The target was the addiction module toxin RelE from Eggerthellaceae.

Target sequence: MSAGNQRFKVRFFNAAAARDYQSLDGSMKKLVDVGLAKLRVRADEIGKPLGGSLASCKELKYRNAGIRVVFRIVDDVVEILEVVEIVAIGRRDKGEVFSKAERRLERGED

Starting binder sequence: NEEEEEEEEGDDELEEPVDFFLELVTELLKQNPTPTPADIRAFFESVIGGILAYMLPSFARRFARFLRRNGGRVSRRMLRRFLRRFFRRLLRSQ

Folding the sequences together gives this model.
Amino acid sequence: MSAGNQRFKVRFFNAAAARDYQSLDGSMKKLVDVGLAKLRVRADEIGKPLGGSLASCKELKYRNAGIRVVFRIVDDVVEILEVVEIVAIGRRDKGEVFSKAERRLERGED
Amino acid sequence: NEEEEEEEEGDDELEEPVDFFLELVTELLKQNPTPTPADIRAFFESVIGGILAYMLPSFARRFARFLRRNGGRVSRRMLRRFLRRFFRRLLRSQ
């Protein structure tokens, strides 16, 4: 908000990530929407870093629904802004959201 | 493949959106102590873009009414209480 507050461009990594988002419903979508709005303002300050093959990523946690939003920050020199890519949204059960994120980063499309 | 387990802190999912909106309304009120609903919507859109556009008209009307009812004497605690009420209602309505 102050002069030091950085704004980010938020986009989906690919069509599969966008479909993850579109599958959200009800109150979960509303909570995720606020989280995505927050990423536009302070993606560098929020989220839990991930490890292993997802070391470039962080997650937002939605405990009641067991949902995670996996995202990463990349530079976009042309726009002179950092860009947040939403890589996957989904359930954490049995690592499903993380497996999706890994596949997408490896292949680029579902 | 280790995921964080659920946390023990009750409604922490509400606290995050409440804290975020609290920051935004605090900044808005510093710039404009008596915002109209249109002022509130324009401010939020200027900061976060259009992703919350579907909820902002209702938020803006309710927030403006809240400010008028309290005569501009609105503490941080009052703001937080208002925001919790708003998000509880929003999340229950699907």

All structures and binding effects described here were computed predictions, and none was measured.

The binder with E13D/S46R was predicted to bind the target more avidly than the starting design. In the binder's second helix, E13 had lain against target L31, Y62 and N64 and hydrogen-bonded to the backbone of R63 and N64. The shorter D13 gave up L31 and a further hydrogen bond to N64, but added the backbone of target A65, suggesting a good fit between its carboxylate and this loop. In the third helix, R46 kept the serine's backbone hydrogen bond to target R7. Neither replacement was tested alone, and the pair became the template, the best design so far.

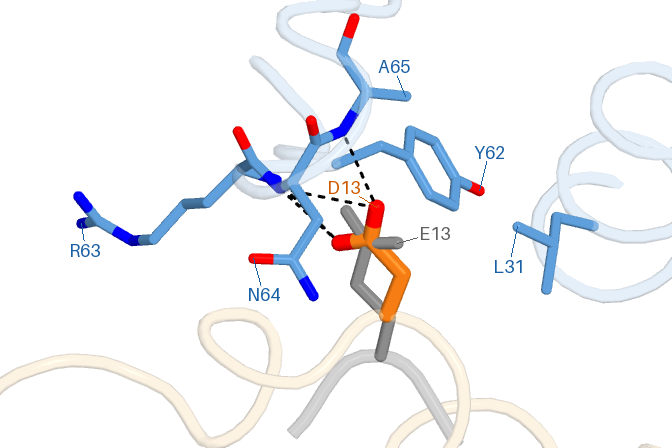
E13D with target L31, Y62, R63, N64 and A65, showing the old side chain in gray, the new one in orange and target residues in blue. Each close-up shows one of several predicted models, with close polar atoms joined by dashes; some don't hold up in repeat predictions, and the text doesn't count them.

F20A/E27K greatly destabilized the modelled complex relative to the template, and was dropped. Binder F20, in the second helix, had rested on A37 and K38 of a target helix, whereas E27 had only grazed target M1 and S2. The mutant could not be placed reliably. Alanine removes nearly all of the nonpolar surface that phenylalanine offers, a plausible cause, although the charge reversal may have contributed.

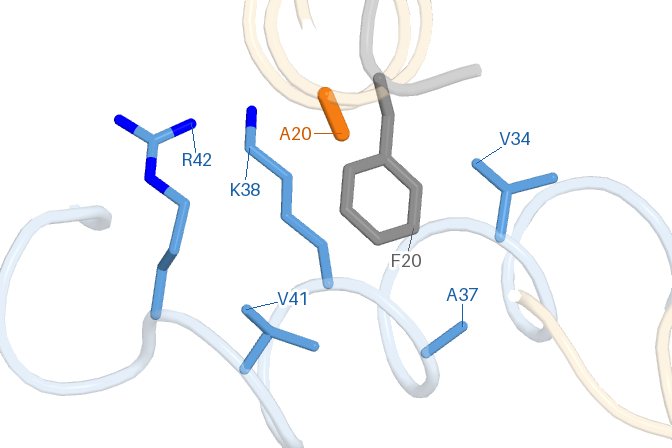
F20A with target V34, A37, K38, V41 and R42.

Much weaker binding was computed for R46Y/V47F, so the template stayed. In the binder's third helix, R46 had made a backbone hydrogen bond to target R7, and V47 had lightly brushed target R7 and V41. Adjacent aromatic rings may have been too bulky for this edge of the site, but no dependable arrangement of the complex emerged to confirm it.

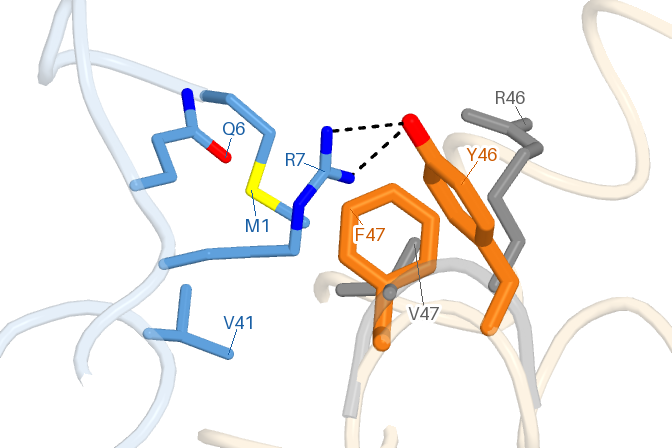
R46Y/V47F with target M1, Q6, R7 and V41.

Predicted binding under D11T/F87V was severely impaired, and the mutant was set aside. Binder loop residue D11 had formed a salt bridge with target R63, while the neutral T11 merely skimmed target N64. In the fifth helix, F87 had covered target V34, and the smaller V87 made no lasting contact. Binder L91 also left target S27. New packing by binder E16, F20 and F21 apparently did not make up for these losses.

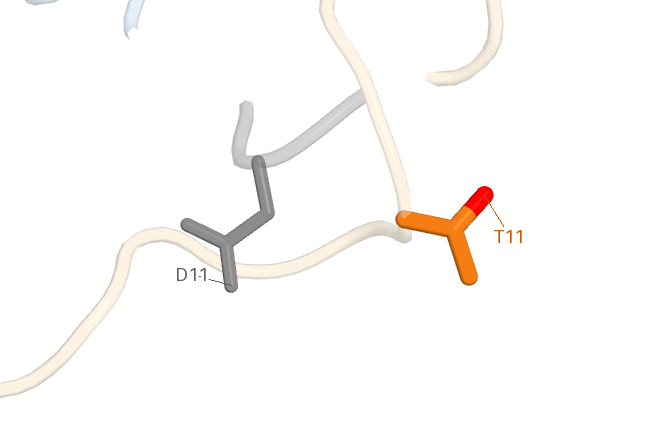
D11T, with the old binder laid onto the new pose and no target residue near enough to draw.

With Q31T/L52F on the binder, predicted binding was far down against the template, and neither replacement was kept. Binder Q31, in the second helix, had no persistent contact, but L52 in the fourth had sat against target D33, V34 and A37. The mutant's position on the target was uncertain. A rigid ring may have fitted poorly where leucine lay close to the target helix, and the β-branched threonine could also have strained the binder's own helix.

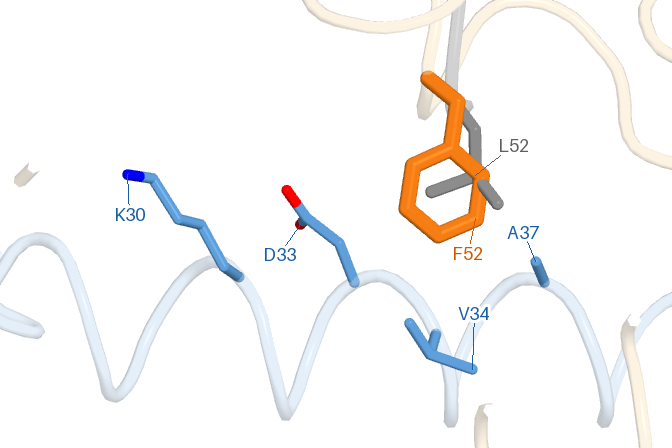
L52F with target K30, D33, V34 and A37.

The F20L/E27M mutant's engagement with the target faded sharply in the prediction, leaving the template in place. Binder F20 had packed against target A37 and K38, E27 had scarcely reached target M1 and S2, and the mutant gave no trustworthy bound structure. Leucine is still hydrophobic, so the result hinted that position 20 needed the breadth of a ring. As with the alanine mutant, however, position 27 had changed too.

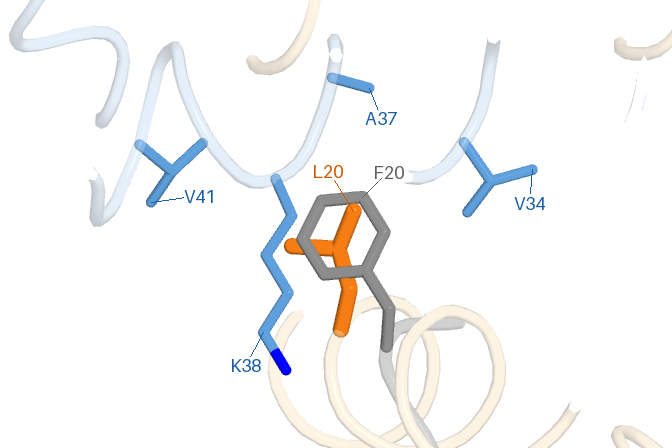
F20L with target V34, A37, K38 and V41.

The binder with E8Y/L91S was expected to bind far less avidly than the template, and was discarded. In the fifth helix, L91 had nestled among target S27, K30 and L31, with a backbone hydrogen bond to S27. The small, polar S91 retained only a faint touch on S27. Position 8, in the first helix, went from no regular contact to grazing target N64. Lost hydrophobic packing at position 91 seemed the likelier cause.

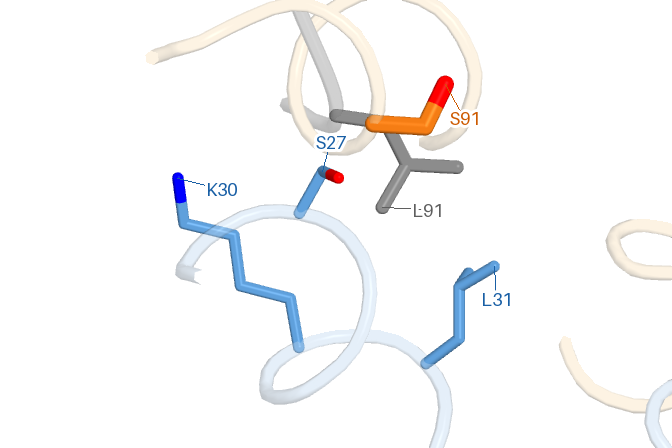
L91S with target S27, K30 and L31.

F21Y/L90M strongly destabilized the predicted complex and was not carried forward. In the binder's fifth helix, M90 kept the backbone hydrogen bond to target K30 but lost the leucine's packing against that residue. Position 21, in the second helix, only brushed target V34 with either ring. The lysine's nonpolar stem may have needed cover, or the added hydroxyl may have sat poorly in the binder, but these small contact changes did not fully explain so large a loss.

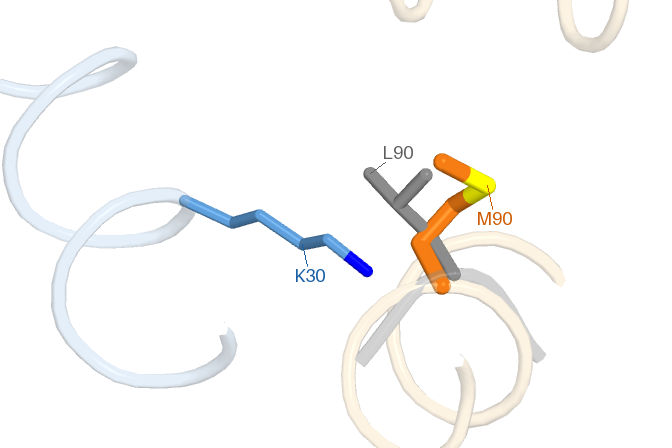
L90M with target K30.

Weaker binding was computed for G10Y/E23R, and the template was retained. Binder E23, in the second helix, had formed a salt bridge with target R42. R23 still lay against that arginine, but now put like charges together, which probably turned attraction into repulsion. In the binder's loop, Y10 lost the glycine's marginal contact with target R63. Elsewhere, binder R46 gained a backbone hydrogen bond to target Q6.

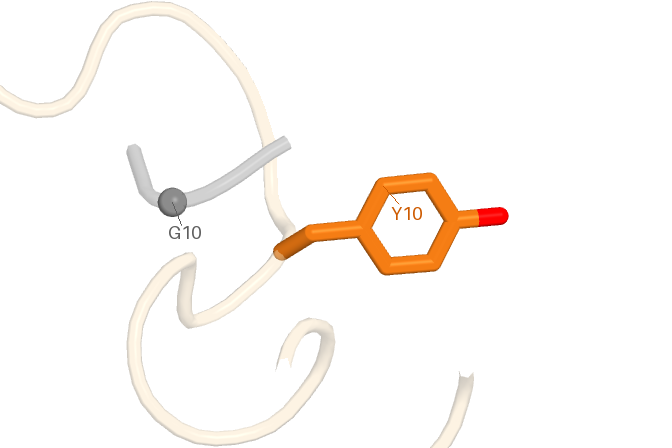
G10Y, with the old binder laid onto the new pose and no target residue within drawing range.

Binding under E7P/D11S/F87L was predicted to be badly impaired, and all three replacements were dropped. In the template, D11 had paired with target R63 and F87 had lain on target V34, while E7 had no stable contact. The mutant yielded no reliable placement. Like D11T/F87V, it removed both the loop charge and the ring, so their effects remained entangled, and proline may also have disturbed the first helix.

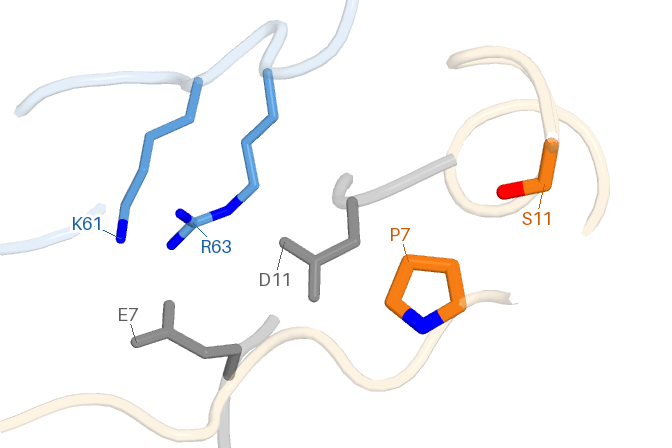
E7P/D11S with target K61 and R63, the mutant laid onto the earlier design's pose.

With E16Q/I48T on the binder, predicted binding went up, and this mutant became the template. In the second helix, E16's salt bridge with target K38 gave way to a hydrogen bond from Q16 to the backbone of target K61. An amide can donate a hydrogen bond, which a carboxylate cannot. In the third helix, T48 packed against target A37 as isoleucine had. Binder F20 also gained target V41, and binder F21 and M55 gained target V34. Closer seating along the target helix may have explained the gain, which could not be assigned to either replacement.

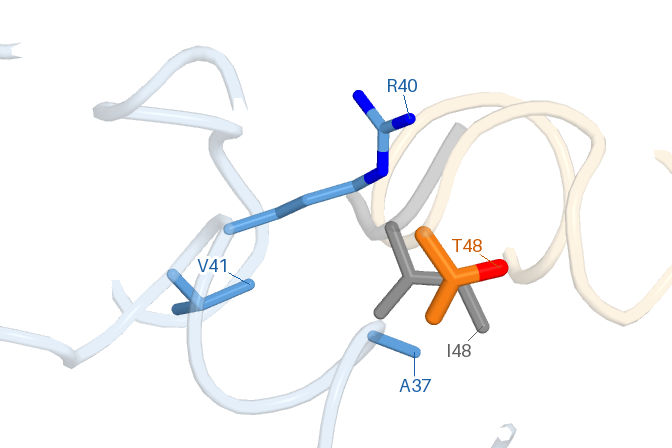
I48T with target A37, R40 and V41.

The P17Y/L52W mutant's modelled engagement fell away steeply, and it was not kept. Binder P17, in the second helix, had rested on target L31 and V34, and L52 on target D33, V34 and A37. Both replacements therefore brought large rings to positions that met the same valine. Crowding was a reasonable inference, consistent with the earlier L52F mutant, though the bound structure was too uncertain to show it.

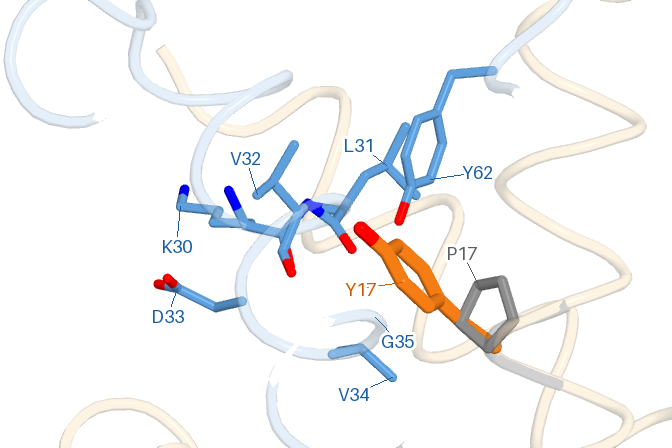
P17Y with target K30, L31, V32, D33, V34, G35 and Y62, the mutant laid onto the earlier design's pose.

The binder with D11N/P17I/L90W was predicted to bind more avidly than the template, and took its place. W90 kept the packing and backbone hydrogen bond at target K30, and its broad indole also reached V34. I17 held the proline's contacts with target L31 and V34 while restoring a backbone NH to the helix. Binder D11 had no stable contact in this template, so N11, which grazed target N64, sacrificed no salt bridge.

Binder D12 and D13 gained backbone hydrogen bonds to target N64, and D13 reached target L31. Against that, binder F21, I51 and Y54 lost packing on target V34, A37 and K30, respectively. Wider nonpolar cover and a better-held target loop may both have helped, but no replacement was isolated.

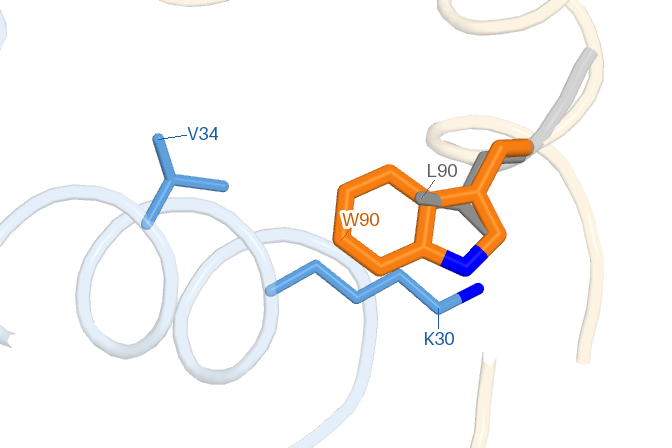
L90W with target K30 and V34.

E23D/L79M left the computed stability of the complex about unchanged, and was not adopted. Binder D23 kept the salt bridge with target R42 despite its shorter reach, and position 79, in the fifth helix, had no steady contact before or after. Taken with the E23R mutant, this suggested that charge mattered more than length at position 23.

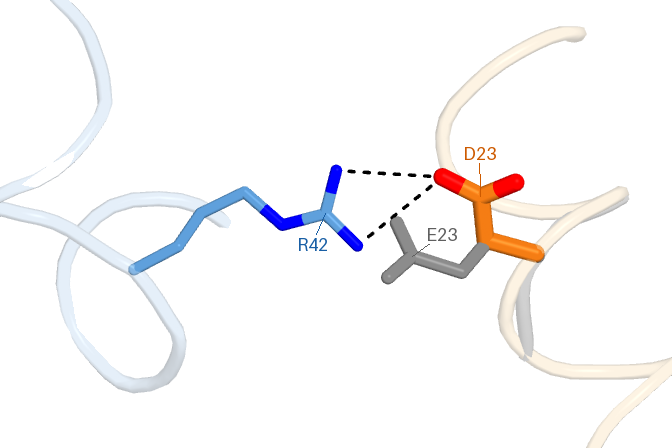
E23D with target R42.

Essentially unaltered binding was computed for E27H/K30S/V47L, so the template stood. Binder H27 lost the glutamate's slight contact with target M1 and S2, and binder position 30, also in the second helix, did not engage the target in either form. L47 made a backbone hydrogen bond to target R7, where valine had skimmed R7, R40 and V41. The tolerance at position 27 pointed further toward F20 as the source of the earlier paired losses.

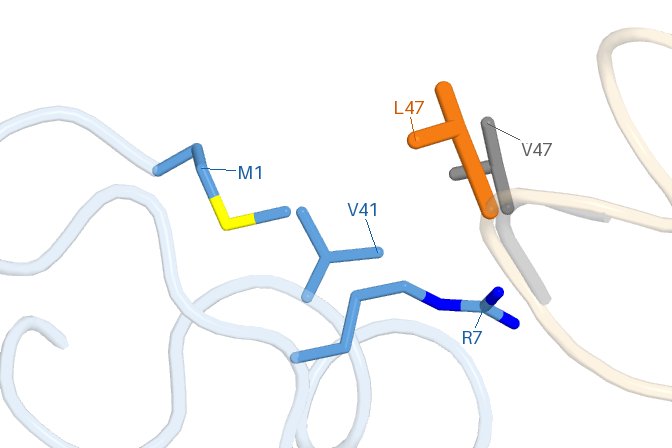
V47L with target M1, R7 and V41.

Predicted binding under D13W/W90Y/L91I was heavily impaired, and the mutant was rejected. Binder W13 still packed against target L31, Y62 and N64, but lost all of the aspartate's hydrogen bonds to R63, N64 and A65. Y90 held target K30 but not V34, while I91 kept target L31 and added S27 and K30. Binder D12 and Y54 lost hydrogen bonds to target N64 and D33, respectively, and I17 left target L31, although I51 gained packing. Bulk seemed a poor substitute for polar contacts with the target loop, though the other replacements may have shared the cost.

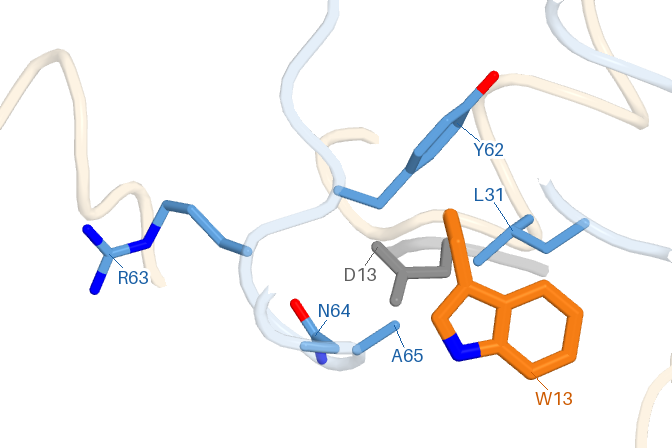
D13W with target L31, Y62, R63, N64 and A65.

With G10K/G50D on the binder, predicted binding was roughly flat against the template, which was retained. Both glycines lay in binder loops, and neither position made a lasting target contact before or after. The new charges presumably faced solvent, where they had little to gain or lose.

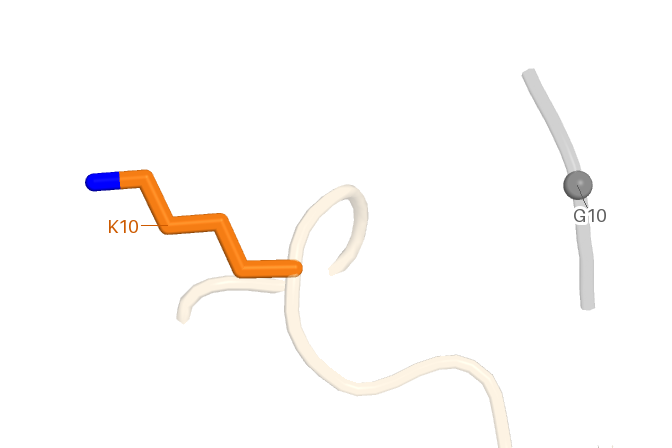
G10K, with the old binder laid onto the new pose and no target residue close enough to show.

The F20L/E27D/V47P mutant's engagement was predicted to fade drastically, and it was dropped. Binder F20 had spanned target A37, K38 and V41, whereas L20 reached only K38. D27 had no regular contact, P47 stayed marginal near target A37, R40 and V41, and binder D13 lost a backbone hydrogen bond to target N64. The shrunken footprint at position 20 agreed with every other mutant lacking that ring, although proline could also have distorted the third helix.

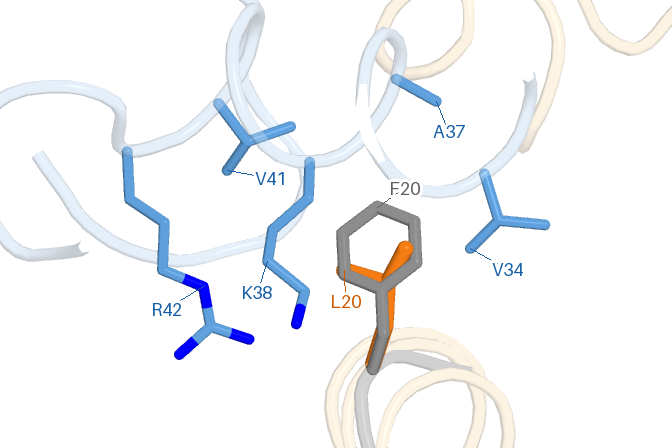
F20L with target V34, A37, K38, V41 and R42.

The binder with G50D/A53S was expected to bind about as avidly as the template, and did not replace it. Neither loop position 50 nor position 53 in the fourth helix engaged the target steadily in either design, which probably explained the tolerance of polar groups there. Nearby, binder I51 exchanged packing on target L36 for A37.

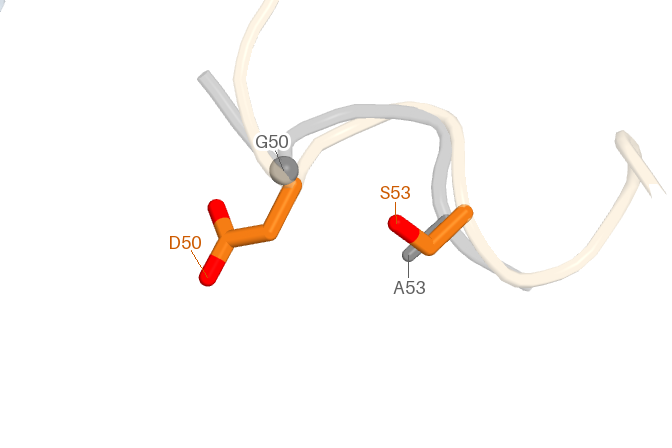
G50D/A53S, with no target residue near enough to draw.

The best design overall carried D11N/E13D/E16Q/P17I/S46R/I48T/L90W. It was predicted to bind far better than the starting design, and its interface was modelled with confidence.

Final binder sequence: NEEEEEEEEGNDDLEQIVDFFLELVTELLKQNPTPTPADIRAFFERVTGGILAYMLPSFARRFARFLRRNGGRVSRRMLRRFLRRFFRRWLRSQ

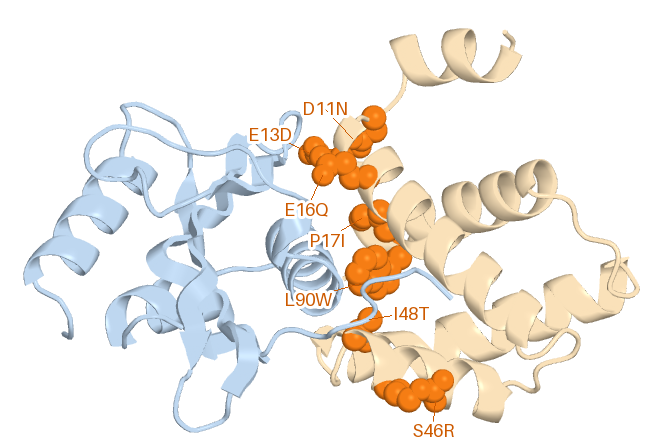
The whole final complex, with the target in pale blue, the binder in pale orange and side chains that differ from the start as orange spheres.

The predictions favored a binder that covered the target helix from K30 to V41 with well-sized nonpolar side chains. That meant phenylalanine at binder position 20 over target A37, K38 and V41, and tryptophan at 90 over target K30 and V34. Aliphatic residues supplied much of the rest: I17 and L91 on target L31, I51 on target D33 and L36, and L52 on target D33, V34 and A37. Threonine sufficed at binder position 48, against target A37.

Around that patch, they favored specific polar partners: aspartate at binder position 13 for the backbone of target R63 to A65, glutamine at 16 for target K38 and the K61 backbone, and either acidic residue at 23 for target R42. Binder Y54 hydrogen-bonded to target D33 but was never varied.

Because every mutant combined replacements, these single-position preferences remained inferences. Binder positions 30, 50, 53 and 79 accepted the changes tried without predicted benefit. The predictions disfavored mutants that shrank binder F20 or F87, put serine at 91, placed aromatic rings at 47 or 52, or combined F21Y with L90M. They also went against those that set a positive charge opposite target R42 or traded the hydrogen bonds of binder D13 for bulk.